Minibinder mutations against an actinomycete cyclopropane-fatty-acyl-phospholipid synthase

Target, cyclopropane-fatty-acyl-phospholipid synthase from Actinomycetota: MSSIGLTEHIGVGNYPAYFEFLKGKLREGGRLLNHCITRPDNRSSAKAGGFIDRYVFPDGELTGSGRIISEIQNVGLEVRHEENLREHYALTLAGWCQNLVDNWDACVAEVGEGTARVWGLYMAGSRLGFERNVVQLHQVLAVKLGPKGEAHVPLRPWWKA

Starting binder, 63 residues: NDGDDKLLFILYFFLKYIIGYFDEEDAKEVVKELEEAAEFMNNPELRKALQKILKFFLKKLRQ

Modelled complex:
């Protein structure tokens, strides 16, 4: 089971119910891969609640990987692996930016200049956000254990798909 | 159209979750460049929808 791009849209206060729902969908030895955009940390400070945070993210819809891991554990799933993909995704966006530049005239002919410019600004701005550690991207692998603690997961997950 | 709806959703996500964490001057510059890009859109309904989203975020940045 995979959760991709949905965790960002669920308010942080709803994470217990969300992960409990996902746990209920898993069989024994079932796997959850949670993939979402994250913040560099979970902290709240006077400056973290500043002007932009108050008006764009008033209820903290993005959070750090530590909060996500804690909420997954609190519903009784075992976290087996966590991976920070921030730089990998920045490189992916750089490749997409290069493809857009290399194919600009064809892109404009296909979708129009306005749309092509919006896509370019989206990809370049997102690349910068990940490069400068404004945002991160995390994958968290968790499993539903059996009654005797059975995980049914290889000790080296990258060794077996 | 599905392509236009996907663009508006992705742009709203970008503004909310990425640009929202930029400092104010960089965020305003990105929004200004998006406003300029909207002027090159042939679809007037998409252009108006994009401009409405950008005005909303500009109001939030000024408050």

The site on the target includes a helix running from Glu113 to Arg132, a helical patch from Phe51 to Val56, and nearby loops bearing Arg39, Phe57, Leu62 and Val134. All structures and binding changes here are computed, not measured. Each step mutates the parent sequence, meaning the best design so far, and is compared with it. The starting binder has no reliably modelled placement on the target.

Introduce Phe9→Arg and Glu36→Lys, and predicted binding improves. The binder now settles into a defined position, yet neither Arg9 in its first helix nor Lys36 in its second touches the target consistently, so their contacts do not explain the gain. Both are carried forward.

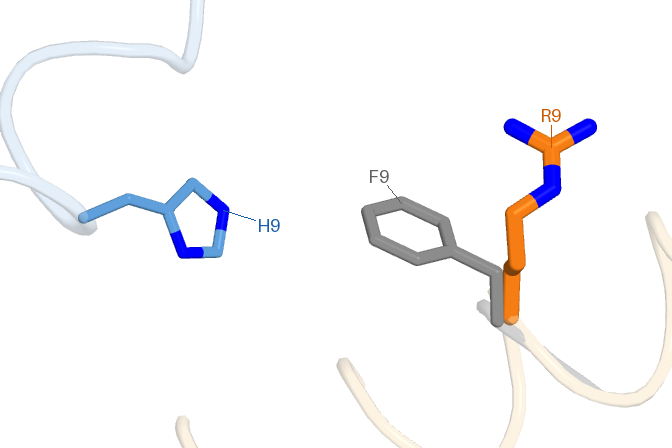
Phe9→Arg beside target His9, with the old side chain gray, the new one orange and target residues blue. In every panel, a dashed line is a polar contact in that particular model; the discussion ignores those that don't recur across predictions.

With Leu7→Ala, Lys16→Ala and Tyr21→Ser, the binder is predicted to bind less readily, and the parent stays. In the parent's first helix, Leu7 lies against target Thr115, Val118 and Trp119, Lys16 against Phe57, and Tyr21 against Arg39 and Leu62. Shortening all three plausibly removes too much packing, and the placement becomes uncertain.

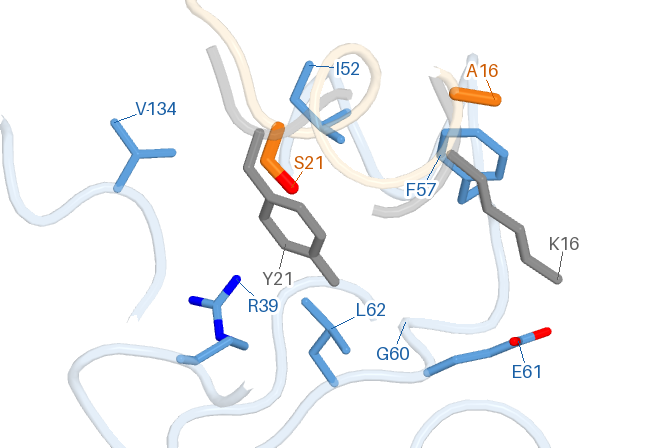
Tyr21→Ser and Lys16→Ala, overlaid on the parent's pose, near target Arg39, Phe57 and Leu62.

Engineered into the parent sequence, Ile10→Val, Met41→Tyr and Lys60→Met greatly loosen predicted binding and are dropped. Ile10 had rested on target Trp119 and Tyr122, loop residue Met41 on Gly114 and Thr115, and third-helix Lys60 on Tyr55 and Val56. Three separate contact areas change together and no dependable model results, so none can be singled out.

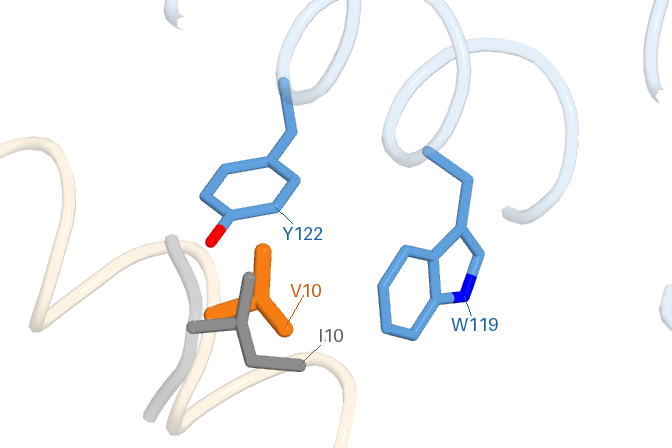
Ile10→Val, overlaid on the parent's pose, near target Trp119 and Tyr122.

Introducing Lys6→Glu, Leu7→Trp and Asp26→Arg brings a large predicted decline, with no settled placement. In the unchanged parent, Lys6 and Leu7 both meet target Trp119, and second-helix Asp26 forms a salt bridge with target Arg132. Reversing that charge probably creates repulsion, while tryptophan may crowd the space leucine fills.

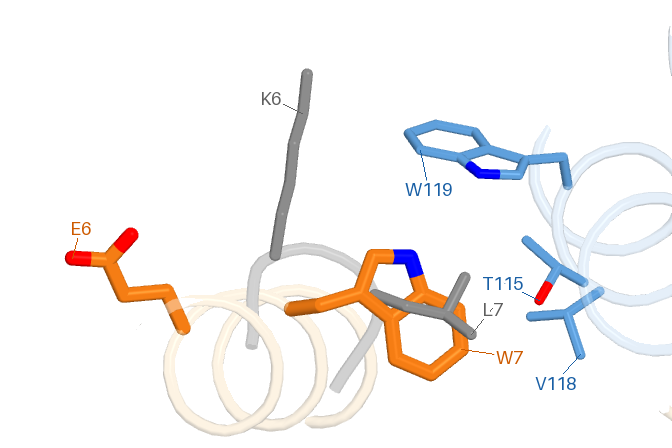
Leu7→Trp and Lys6→Glu, overlaid on the parent's pose, near target Thr115, Val118 and Trp119.

Given Ile18→Phe and Gln63→Arg, the binder is expected to bind less readily, so neither is kept. Phe18 extends isoleucine's contact with target Ser126 to Gly129, Phe130 and Val135, while the binder's last residue loses its light touch on target Phe51 and Tyr55. The binder also shifts, and its Tyr17 gives up hydrogen bonds to target His9 and the Glu8 backbone, which may outweigh the added packing.

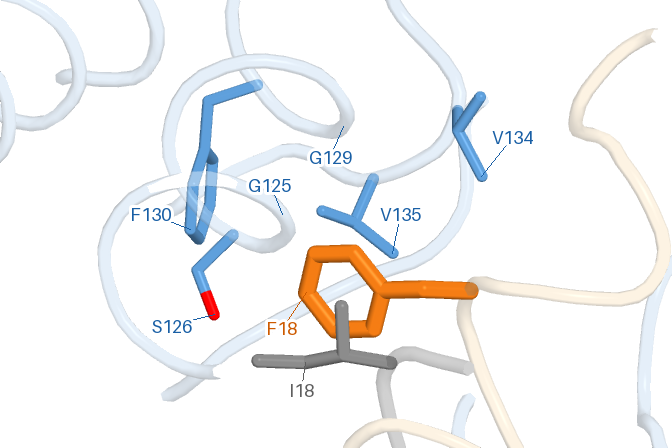
Ile18→Phe among target Ser126, Gly129, Phe130 and Val135.

Built into the parent, Phe14→Leu and Tyr21→Gly loosen predicted binding and are discarded. Phe14 had covered target Leu121, Tyr122 and Gly125, and Tyr21 had met Arg39 and Leu62. Two rings disappear at once, and glycine may also destabilize the first helix's end. The variant cannot be placed with confidence.

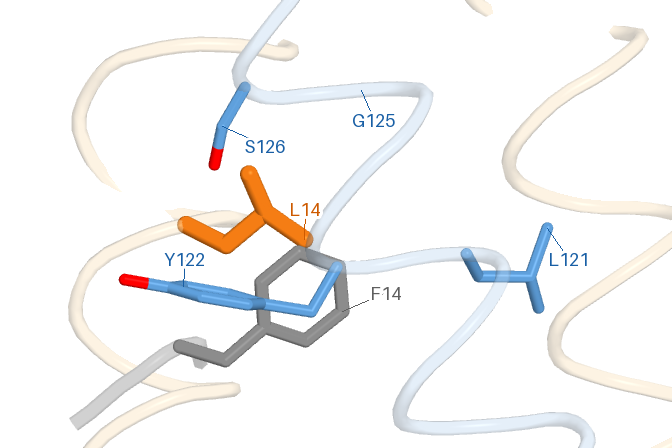
Phe14→Leu beside target Leu121, Tyr122, Gly125 and Ser126.

Introduce Val30→Phe, Glu45→Lys and Ala49→Arg, and the prediction improves, giving a new parent. Val30 made no lasting contact, but Phe30 reaches from the second helix to target Ala124, Gly125 and Leu128. Small alanine and glycine residues leave room for a ring, a plausible source of the gain. However, the binder also shifts, and the third-helix mutations at 45 and 49, though off the interface, may contribute.

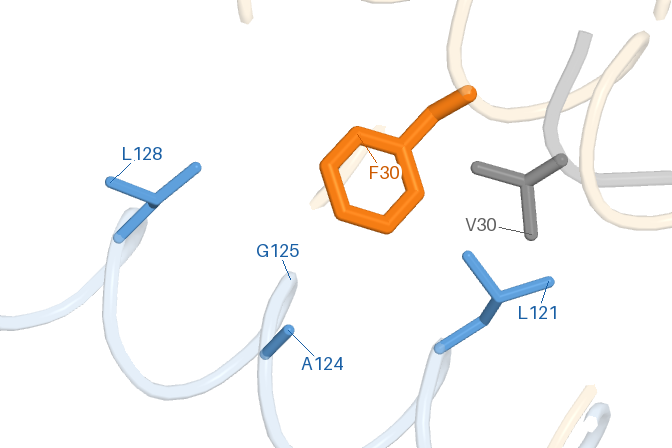
Val30→Phe beside target Ala124, Gly125 and Leu128.

With Leu8→Met, Phe14→Tyr and Tyr17→Thr, the binder is predicted to bind far less readily, and all three are dropped. Leu8 had no regular partner, whereas Phe14 sat on target Tyr122, Gly125 and Ser126, and Tyr17 on Gly60, Glu61 and Leu62. Burying a hydroxyl at 14 or removing the ring at 17 could explain why the placement dissolves.

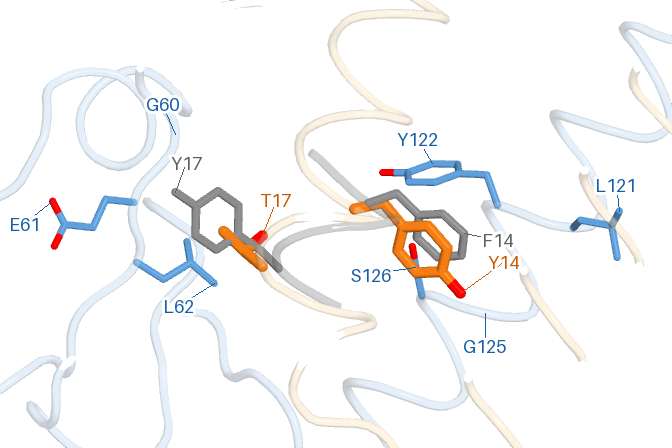
Tyr17→Thr and Phe14→Tyr near target Gly60, Glu61, Leu62 and Tyr122.

Engineered in together, Phe14→Leu, Gly20→Pro and Asp26→Glu tighten predicted binding and are kept. Leu14 retains target Tyr122 and Gly125, Glu26 maintains the salt bridge to Arg132, and Pro20, like glycine, stays clear of the target. The binder shifts, and its Tyr12 gains a hydrogen bond to target Asp53. Leucine is evidently tolerated at 14 here, so its earlier setback may reflect Tyr21→Gly or the different parent.

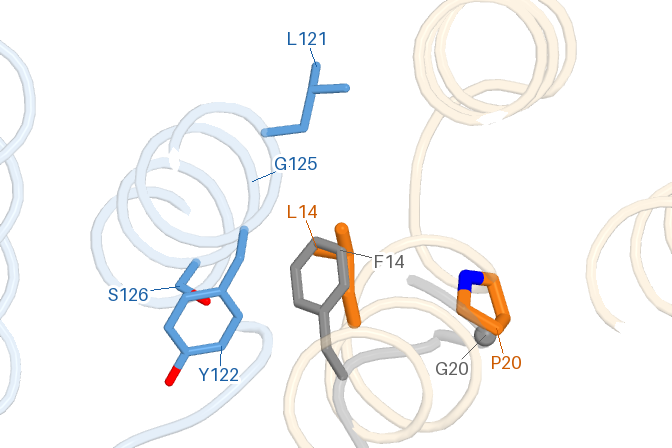
Phe14→Leu and Gly20→Pro, with target Leu121, Tyr122, Gly125 and Ser126.

Introduce Leu14→Glu, Phe22→Trp and Glu26→Arg, and predicted binding falls sharply, leaving no credible placement. The parent stands. Glutamate puts a charge where leucine met target Tyr122 and Gly125, and tryptophan enlarges the loop residue resting on Leu128. Arginine at 26 again replaces the acidic partner of target Arg132, although both tests of that reversal include other mutations.

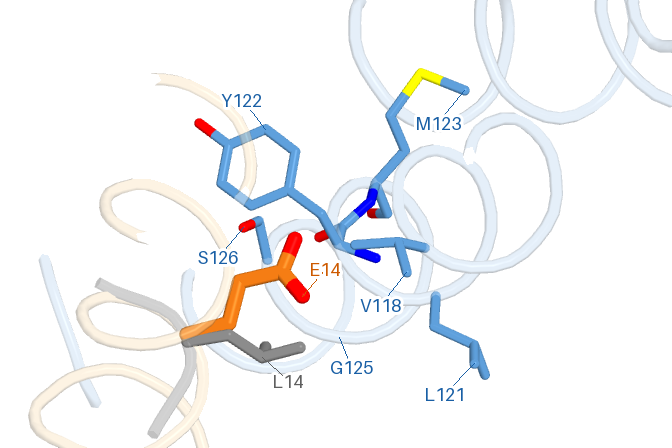
Leu14→Glu, overlaid on the parent's pose, near target Leu121, Tyr122 and Gly125.

Carrying Lys6→Ala, Arg9→Lys and Lys60→Arg, the binder is expected to bind much as before, so the parent remains. Ala6 only grazes target Trp119, where lysine packed, while Lys9 keeps arginine's contact with Phe57. Position 60 trades a faint contact with target Gly49 for a hydrogen bond to the Ala48 backbone. Small gains and losses seem to cancel.

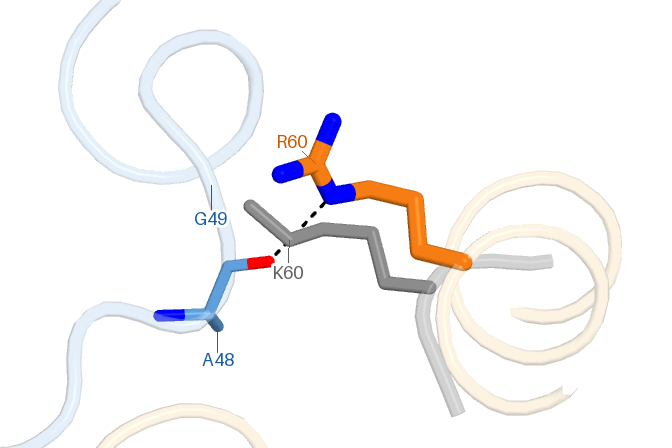
Lys60→Arg beside target Ala48 and Gly49.

Placed in the parent, Leu8→Phe, Tyr17→Leu and Glu33→Pro greatly loosen predicted binding and are rejected. Leu8 had brushed target Val56 and Phe57, Tyr17 had packed against Leu62, and Glu33 against Leu121. Proline probably disrupts the middle of the second helix, and removing the Tyr17 ring again accompanies the loss of a defined position.

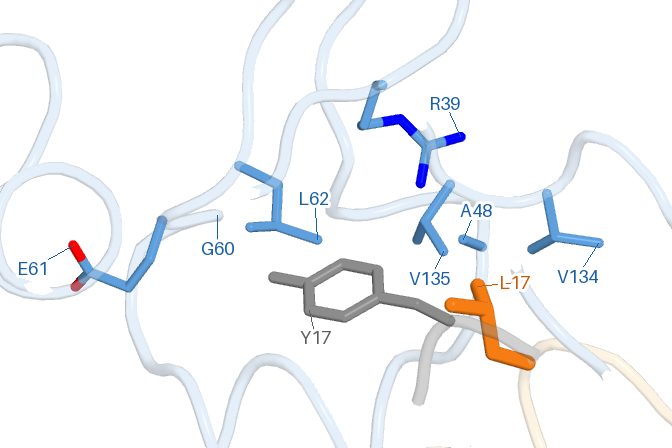
Tyr17→Leu near target Arg39, Glu61 and Leu62.

Introduce Gly3→Met, Tyr21→Ser and Arg62→Ala, and predicted binding improves, so all three join the parent. Met3 adds a light touch on target Thr115 and Trp119, Ser21 keeps Val134 but loses Arg39, and position 62 remains off the interface. Binder Arg9 gains target His9, and binder Phe13 gains Val135. The ring at 21 appears dispensable here, which points to the accompanying mutations or the older parent for this substitution's earlier setback.

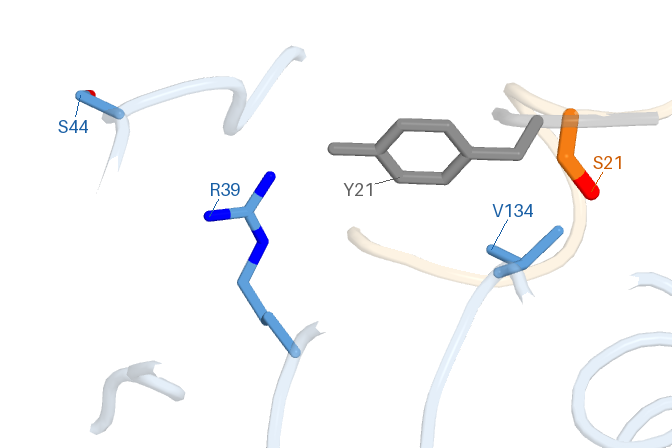
Tyr21→Ser near target Arg39, Ser44 and Val134.

With Asp5→Met and Arg49→Met, the binder is predicted to bind about as before, and the parent is retained. Position 5 loses a marginal contact with target Phe57, while Met49 skims Tyr55 just as arginine did. Both sit at the fringe, where added hydrophobicity apparently finds little to cover.

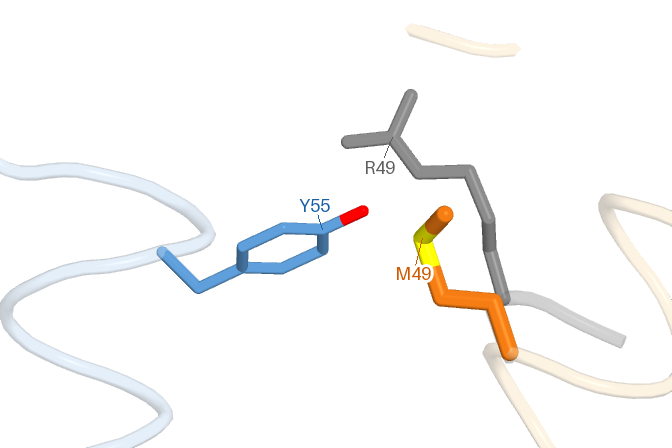
Arg49→Met beside target Tyr55.

Engineered into the parent, Ile10→Gly, Lys16→Ala and Leu34→Ile loosen predicted binding and are not kept. Gly10 scarcely reaches target Tyr122, where isoleucine packed, and Ala16 still meets Ala48 but cannot form lysine's salt bridge with Asp53. Ile34 preserves the second helix's contact with target Leu121, making the two truncations the likelier causes.

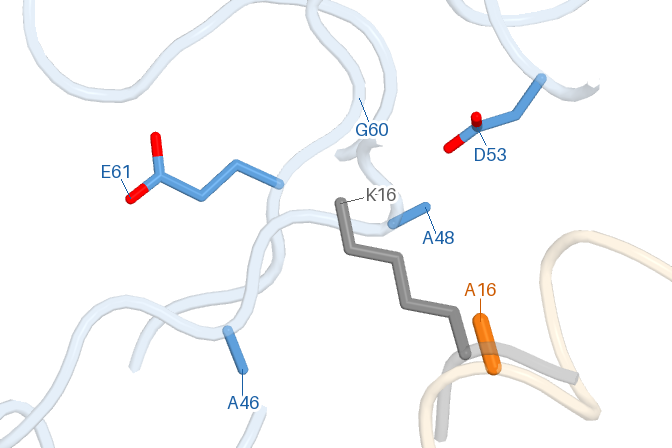
Lys16→Ala near target Ala46, Ala48 and Asp53.

Introduce Ile10→Val, Pro20→Glu and Phe57→Tyr into the binder, and predicted binding declines, leaving the parent in place. Val10 still meets target Tyr122, third-helix Tyr57 still meets Ile52, and Glu20 makes no lasting contact. The salt bridge from binder Lys16 to target Asp53 disappears, which may explain the decline, though it is unclear which mutation disturbs it.

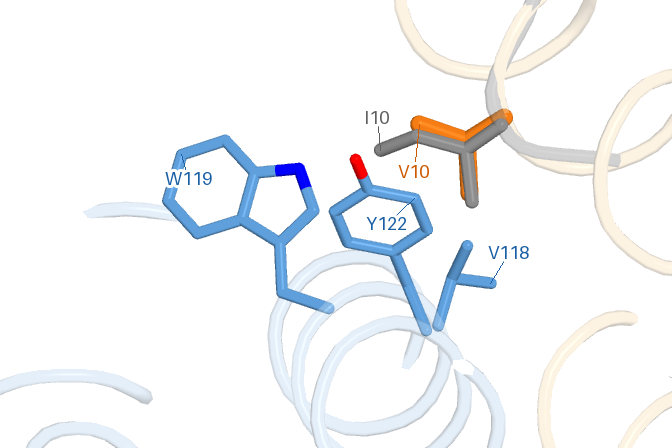
Ile10→Val near target Val118, Trp119 and Tyr122.

With Ile18→Ser, Phe30→Met and Ile53→Asp, the binder is predicted to bind far less readily, and the set is dropped. Ile18 had covered target Gly125, Phe30 both Leu121 and Gly125, and third-helix Ile53 both Tyr55 and Val56. Polar replacements at 18 and 53 and the missing ring at 30 probably weaken two patches at once, and no reliable placement remains.

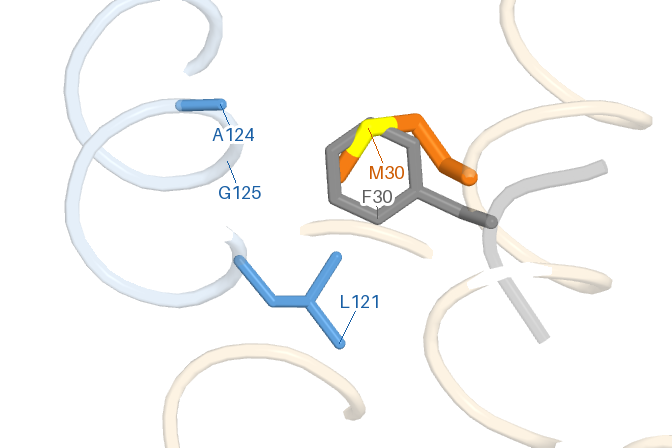
Phe30→Met near target Leu121, Ala124 and Gly125.

The best design is the parent formed by adding Gly3→Met, Tyr21→Ser and Arg62→Ala to the earlier retained mutations. It has a confidently modelled interface and is predicted to bind far better than the starting binder.

Final binder: NDMDDKLLRILYFLLKYIIPSFDEEEAKEFVKELEKAAEFMNNPKLRKRLQKILKFFLKKLAQ

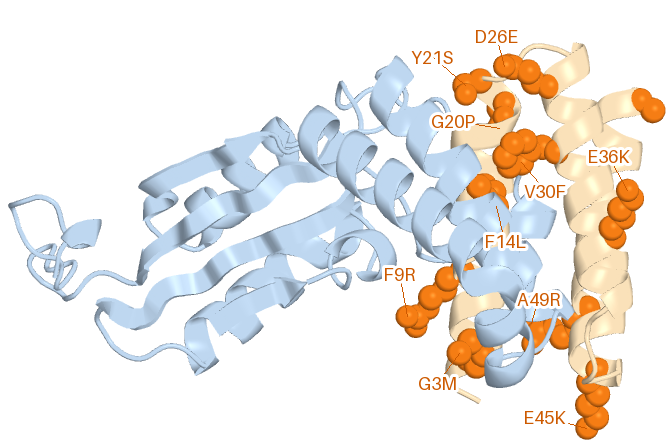
The final complex, with the target pale blue, the binder pale orange and side chains that differ from the start as orange spheres.

The predictions favor hydrophobic cover along the target's Glu113 to Arg132 helix. Binder Leu7 meets Thr115 and Val118; Ile10, Phe13 and Leu14 meet Tyr122; and Ile18, Phe22, Phe30 and Leu34 cover the stretch bearing Leu121, Gly125 and Leu128. On the other patch, binder Tyr12, Ile53, Phe56 and Phe57 enclose target Phe51, Ile52, Tyr55 and Val56.

Polar contacts complete the modelled interface: an acid at binder position 26 for target Arg132, Lys16 and the hydrogen-bonding Tyr12 for target Asp53, and Tyr17 for packing on target Arg39 and bonding to the Leu62 backbone. Position 21 can be small, and fringe positions 5 and 49 appear tolerant.

The predictions disfavor designs with arginine at 26, a charge at 14 or 53, smaller side chains at 10 or 16, no ring at 17, or proline within the second helix. Because every step combines mutations, these preferences are inferences from groups of changes.